# A nanobody against 3-aminobutyryl-CoA ammonia lyase

An arginine stood in the middle of the site, on a strand of the target, Clostridium 3-aminobutyryl-CoA ammonia lyase, with a second arginine and a phenylalanine nearby. The binder was a 120-residue nanobody, numbered sequentially rather than by an antibody scheme. Every structure and binding effect here was computed, not measured.

Target: MAFVKPEKNYETMIRVRLSSGDAHYAGELVNGSHAIELMGDAATELMIMHDGNEGQCIGYDTIQFTAPMYAGDFLEVAARIIGIEGNKRKVQCRAFKIATNARIKEQDSAVDVLETPVMTSEAIATYVVPEK

Starting binder: QVQLQESGGGLVQPGGSLRLSCAASGSSFRADMMGWYRQTPGNQRELVATISIIGNTDYADSLKGRFTISRENAENTVYLQMNSLKPEDTAIYYCKYTLWQPGGKEVDYWGQGTQVTVSS

A model of the two together, with the target as the first chain:
Amino acid sequence: MAFVKPEKNYETMIRVRLSSGDAHYAGELVNGSHAIELMGDAATELMIMHDGNEGQCIGYDTIQFTAPMYAGDFLEVAARIIGIEGNKRKVQCRAFKIATNARIKEQDSAVDVLETPVMTSEAIATYVVPEK
Amino acid sequence: QVQLQESGGGLVQPGGSLRLSCAASGSSFRADMMGWYRQTPGNQRELVATISIIGNTDYADSLKGRFTISRENAENTVYLQMNSLKPEDTAIYYCKYTLWQPGGKEVDYWGQGTQVTVSS
Repeated sequence: MAFVKPEKNYETMIRVRLSSGDAHYAGELVNGSHAIELMGDAATELMIMHDGNEGQCIGYDTIQFTAPMYAGDFLEVAARIIGIEGNKRKVQCRAFKIATNARIKEQDSAVDVLETPVMTSEAIATYVVPEK
Repeated sequence: QVQLQESGGGLVQPGGSLRLSCAASGSSFRADMMGWYRQTPGNQRELVATISIIGNTDYADSLKGRFTISRENAENTVYLQMNSLKPEDTAIYYCKYTLWQPGGKEVDYWGQGTQVTVSS
């Protein structure tokens, strides 16, 4: 069976700030798996809005990490439905860094707002909902 | 900055085949939609084929299944296999990539075009 593009665009976006508690590696680096967790949050909200059900993620077709994330970064994490087949949904997710610490000596609170958001990760996931 | 480079165009006899390719450089973004369009002098660009990131294809109604679009996601490359070429297929062929961004915004990129000429 083939997935078909939905008749309407269904998408959502969440904005989060990464905390020091999210940074598990040297240099305040945040694990890529945390982006996957945030993508799950965006995708679940999308499933609720589309189907009235959180659905269940049964797997990922692809996952790619394209730039590092650090504690203090602001991310926009977006999800959209790109395919429907029966009770299955293909959900495309992308996370974008939109602001990051400026790293100016003696100005710890300086932050760069990125003119062009930087994609840190993307994934395509399959969600299922109960059959009606 | 995304730049698209087409290749594979040229002169071919009626009944022949060509395979066009288009690759993106300057960005690691995977294209959400990739497509081919063509244009003859004095006319608007017309759709030839599109392919989504999950492999859904769409073709112009006027084509008789002679053209096949495909993509290689790992290299962000789109192909157009053109078989049984006819003189009416003579045109400049353009590739198009579309990137989805948060907020429902989509950004289109176009190639420079590659000439396909079908004549004896």

That central residue was the target's Arg94. The binder's Asp32 formed salt bridges with it and Arg80, while its Trp100 lay against both. Each mutant was built from the current lead and compared with it.

## 1. F29W, P102I and E106A

In simulations, the F29W/P102I/E106A mutant was predicted to bind less favorably than the starting design. The binder's Phe29 and Pro102 had both touched the target's Phe96, and Glu106 had paired with Arg80. Alanine could not keep that salt bridge, but the mutant had no reliable pose, so the cause stayed open.

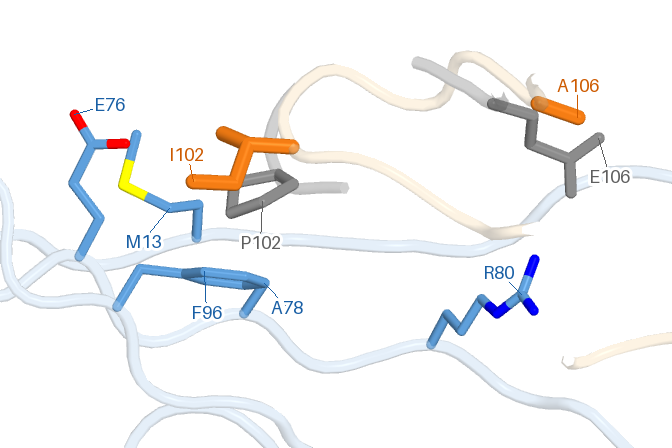
P102I and E106A near the target's Glu76, Arg80 and Phe96, with old side chains gray, new ones orange and target residues blue. The close-ups each come from a single predicted structure, whose polar contacts are dashed; only those that persist from model to model count as bonds in the text.

## 2. I54V and G103T

With I54V and G103T, the binder was expected to hold the target less avidly. Its Ile54, in CDR2, had rested on the target's Ile82, while Gly103, in CDR3, only grazed Glu11. Valine may have shortened a useful hydrophobic contact, though no dependable complex emerged.

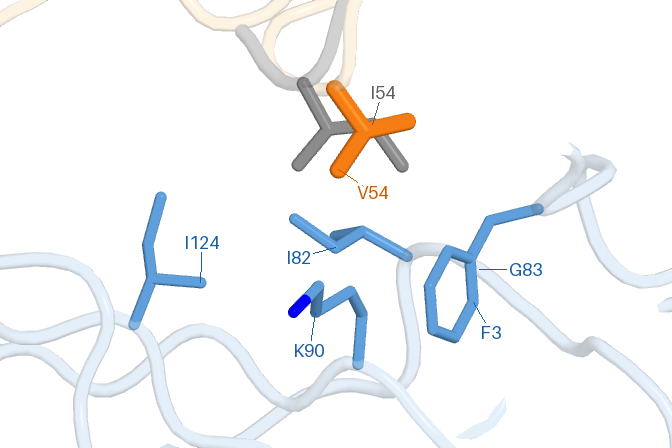
I54V beside the target's Ile82, Lys90 and Ile124.

## 3. P102S

The predicted verdict on P102S was improved binding, and it became the current lead. Serine kept proline's contact with the target's Phe96, added Pro117 and hydrogen-bonded to Glu76, as the binder's Gly103 backbone now did too. These gains apparently outweighed losing two hydrogen bonds to the target's Glu11 and the contact between the binder's Phe29 and the target's Phe96.

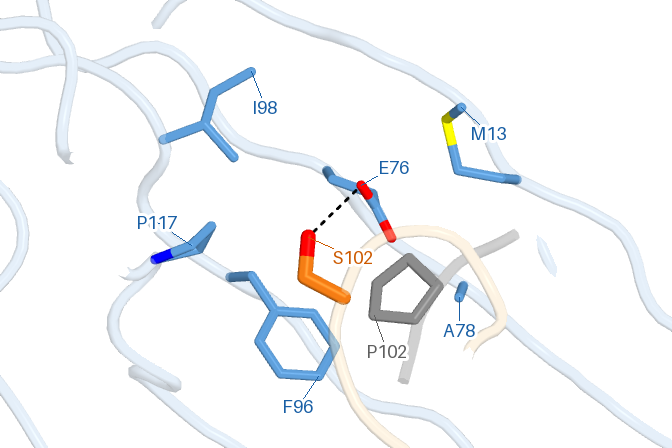
P102S with the target's Glu76, Phe96 and Pro117.

## 4. D32W and N56K

The D32W/N56K mutant was one to drop, with far worse predicted binding. In CDR1, Asp32 had bridged the target's two arginines and hydrogen-bonded to Gln92; in CDR2, Asn56 had bonded to the target's Phe3 backbone. No convincing pose remained. I suspected the bulky, uncharged tryptophan, but could not clear the lysine.

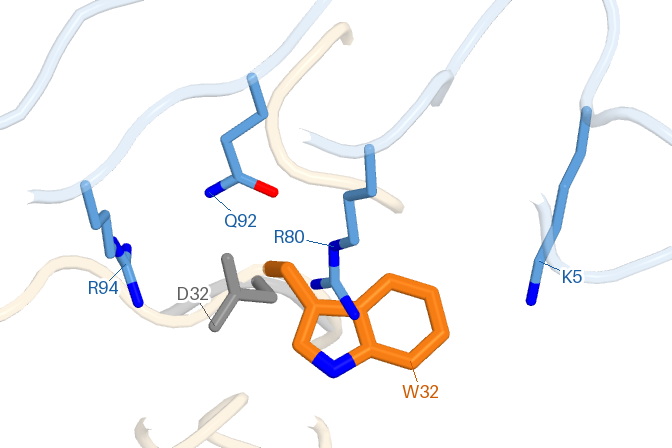
D32W, laid onto the earlier design's pose, near the target's Arg80, Gln92 and Arg94.

## 5. G103D

As I read the prediction, G103D was a large loss for binding. The binder's Gly103 had offered its backbone to the target's Glu76, and the mutant could not be placed with confidence. Aspartate plausibly repelled that glutamate or restricted a loop shape that glycine allowed.

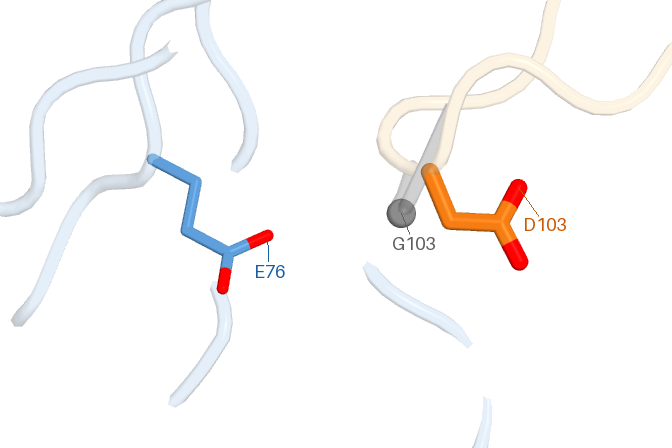
G103D beside the target's Glu76.

## 6. W100E and Q101Y

Under W100E and Q101Y, computed affinity fell sharply, and no trustworthy pose was found. In CDR3, Trp100 had covered the target's Ala78, Ala79, Arg80, Gln92 and Arg94, with a backbone hydrogen bond to Arg94, whereas Gln101 merely brushed Phe96. Glutamate complemented the arginines in charge but probably could not replace the ring's broad surface.

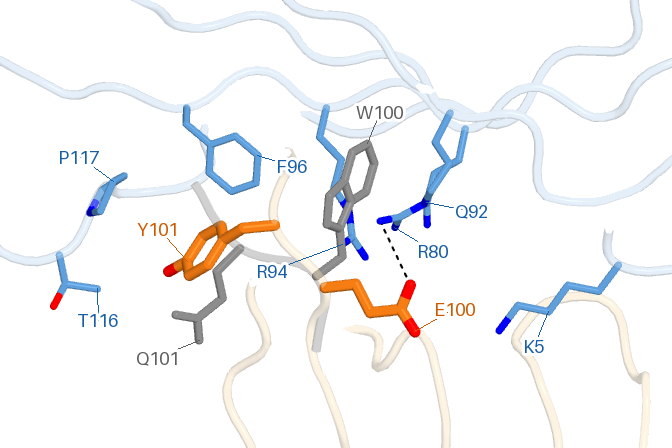
W100E and Q101Y near the target's Arg80, Arg94 and Phe96.

## 7. W100K and Q101R

The W100K/Q101R mutant was computed to bind far less favorably than the current lead. It too gave up the tryptophan ring and lacked a reliable pose. Two added positive charges near the target's arginines may have compounded the problem.

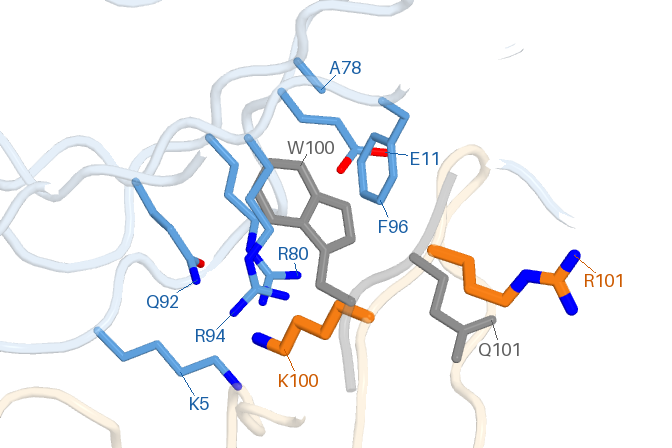
W100K and Q101R, laid onto the earlier design's pose, near the target's Arg80, Arg94 and Phe96.

## 8. R30I, D32V and I54L

With R30I, D32V and I54L, the binder was predicted to hold on much less avidly. Its Arg30 had hydrogen-bonded to the target's Thr62, Asp32 to Gln92 alongside its salt bridges, and Ile54 had met Ile82. Hydrophobic side chains at 30 and 32 could not supply those polar interactions, but without a credible complex I could not apportion blame.

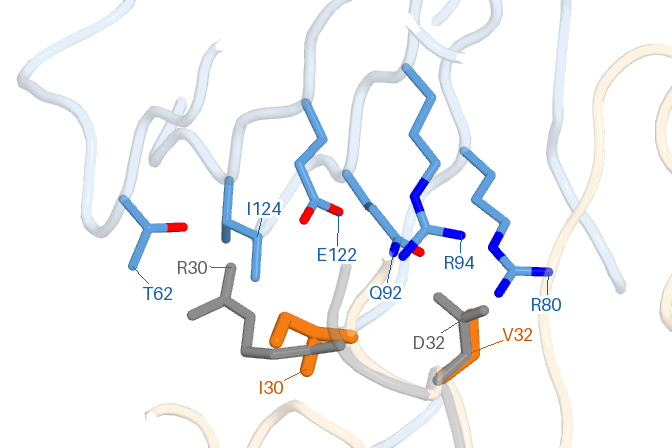
R30I and D32V, laid onto the earlier design's pose, near the target's Thr62, Arg80 and Arg94.

## 9. W100H

For W100H, the computed verdict was much worse binding, with the pose left uncertain. This isolated the binder's position 100, and even another aromatic ring fell short. Together with the glutamate and lysine mutants, it suggested that covering the target's Ala78, Ala79 and arginine side chains took a large, mostly nonpolar ring.

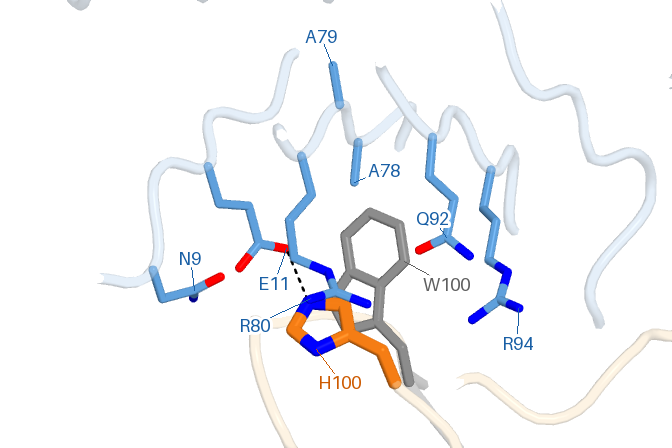
W100H over the target's Ala78, Ala79, Arg80 and Arg94.

## 10. D32N

The D32N mutant was set aside, its predicted binding weaker. Asparagine hydrogen-bonded to the target's Gln92 and Arg94, but both salt bridges disappeared, and a new one between the binder's Arg30 and the target's Glu122 did not compensate. Since the shape hardly changed, I inferred that the negative charge itself mattered.

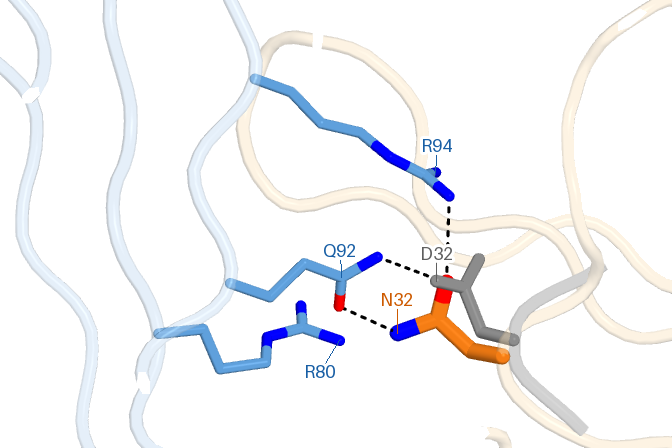
D32N facing the target's Arg80, Gln92 and Arg94.

## 11. D32W and N56P

To my eye, D32W with N56P was a heavy loss in modelled binding. The binder again gave up the carboxylate facing the target's arginines and the asparagine that had bonded to the target's Phe3 backbone, and no firm pose emerged. Proline may also have strained CDR2.

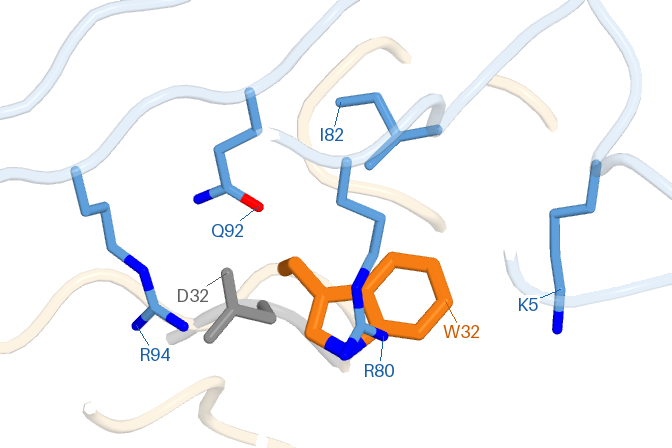
D32W near the target's Arg80, Gln92 and Arg94.

## 12. S28G, F29W and R30L

Under S28G, F29W and R30L, predicted affinity held roughly steady, so the current lead stayed. In CDR1, Gly28 lost serine's contact with the target's Thr66, while Trp29 kept Met119 and added Phe96. Leu30 gave up Thr62 but retained the backbone hydrogen bond to Arg94. Either this stretch was tolerant or the changes cancelled.

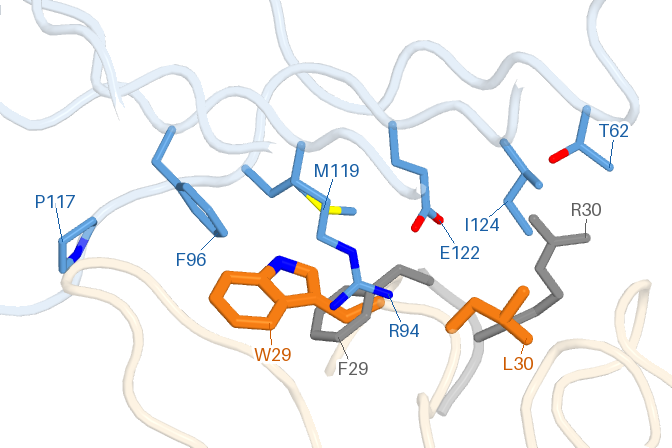
R30L and F29W near the target's Thr62, Arg94, Phe96 and Met119.

## 13. F29Y and S102L

In simulations, the F29Y/S102L mutant was predicted to bind much less favorably and had no dependable pose. The binder's Phe29 had touched the target's Met119, and Ser102 had hydrogen-bonded to Glu76. Leucine could not make that bond, which made it my likelier suspect, though tyrosine was not tested alone.

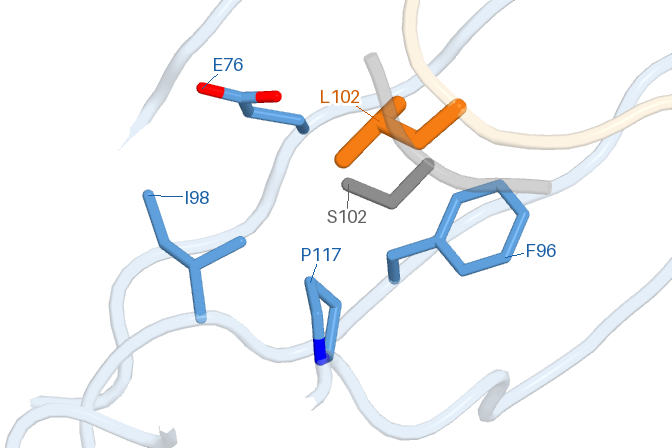
S102L near the target's Glu76, Phe96 and Pro117.

## 14. S28G, M33D and G55D

With S28G, M33D and G55D, the binder was expected to bind more avidly, and this became the current lead. None of the new residues touched the target consistently, and Ser28's contact with the target's Thr66 vanished. The backbone bond to Arg94 passed from the binder's Arg30 to Ala31, Arg30 replaced Phe29 against Met119, and Ile54 gained Ile124. The benefit looked indirect, and the contacts singled out no mutation.

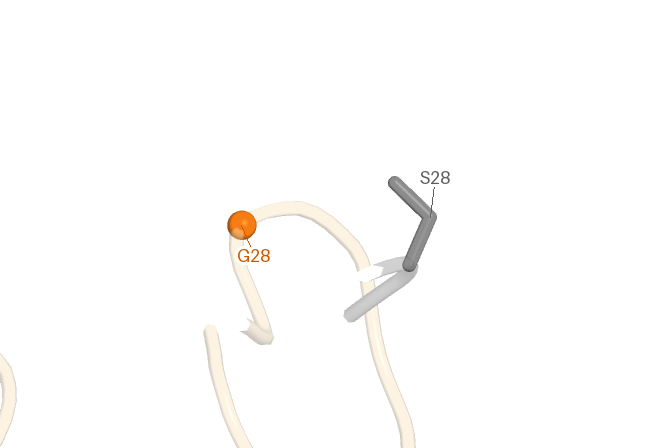
S28G, with the old binder laid onto the new pose and no target residue close enough to draw.

## 15. N56M and Q101F

The modelled verdict on N56M with Q101F was improved binding, making it the current lead. Met56 traded a hydrogen bond to the target's Phe3 backbone for contact with Phe3, Val4 and Gly83. Where glutamine had only skimmed the target's Phe96, Phe101 settled against it, Thr116 and Pro117. The binder's Asp32 lost its bond to Gln92. Both mutations plausibly buried more nonpolar surface, but neither was isolated.

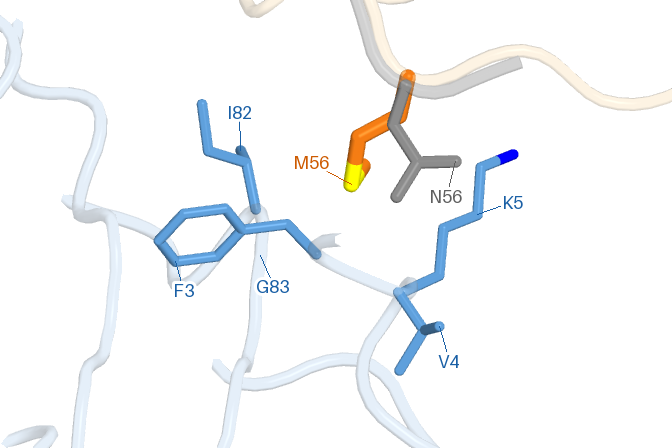
N56M beside the target's Phe3, Val4 and Gly83.

## 16. I54G

The I54G mutant was discarded, with far weaker computed binding. The binder's Ile54 had nestled among the target's Ile82, Lys90 and Ile124, whereas glycine scarcely reached Ile82. New contacts from Met56 to Ile82 and Trp100 to Glu11 evidently could not make up for the empty space.

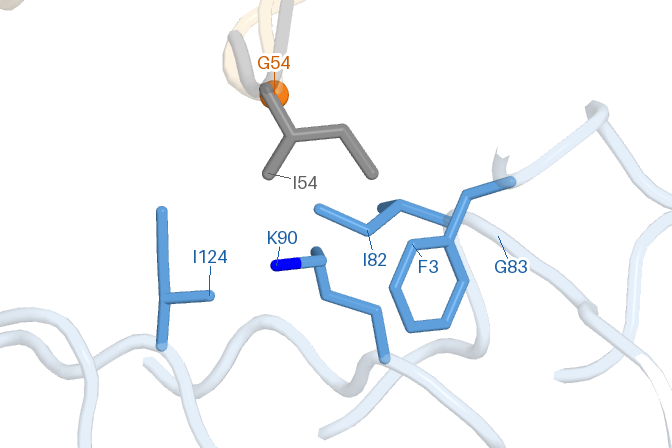
I54G among the target's Ile82, Lys90 and Ile124.

## 17. F101L, S102R and G103T

I read F101L, S102R and G103T together as a predicted loss for binding. Leu101 only grazed the target's Arg94 and Phe96, giving up Thr116 and Pro117. Arg102 formed a salt bridge with Glu76, while Thr103 left Glu76 for Glu11 and the Thr12 backbone. The binder's Gly104 gained a bond to Glu11, and its Ile53 lost Gln92. The new polar contacts apparently did not repay the lost packing.

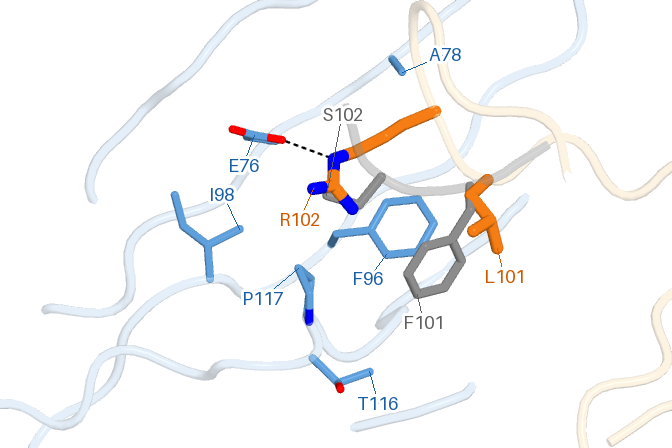
S102R and F101L near the target's Glu76, Phe96 and Pro117.

## What the target wanted

The best design was mutant 15, carrying S28G, M33D, G55D, N56M, Q101F and P102S. It had a confidently modelled interface and far better predicted binding than the start.

Final binder: QVQLQESGGGLVQPGGSLRLSCAASGSGFRADDMGWYRQTPGNQRELVATISIIDMTDYADSLKGRFTISRENAENTVYLQMNSLKPEDTAIYYCKYTLWFSGGKEVDYWGQGTQVTVSS

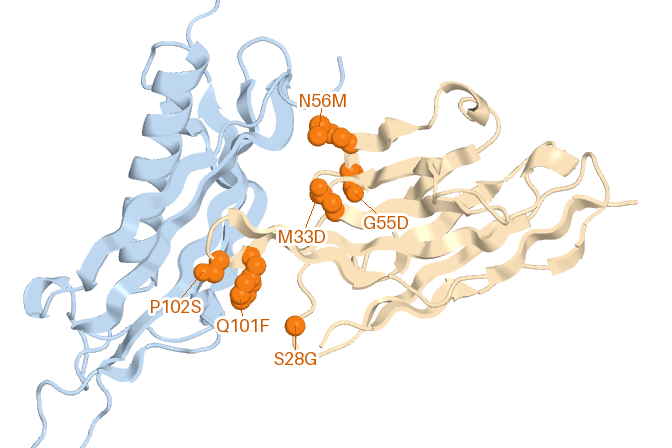
The final complex, target pale blue and binder pale orange, with side chains that differ from the start as orange spheres.

The predictions favored three anchors on the binder: tryptophan at 100 across the target's Ala78, Ala79 and arginines, aspartate at 32 between Arg80 and Arg94, and isoleucine at 54 against Ile82, Lys90 and Ile124. Facing the target's Glu76, they favored a small hydrogen-bonding serine at 102, followed by glycine.

Methionine at 56 and phenylalanine at 101 were favored as a pair, covering nonpolar patches around the target's Phe3 and Phe96. The binder's Glu106 still paired with Arg80, though it was never tested alone, and positions 28 to 30 looked more forgiving. The predictions argued against shrinking Trp100 or Ile54, neutralizing Asp32, or putting an acid at 103.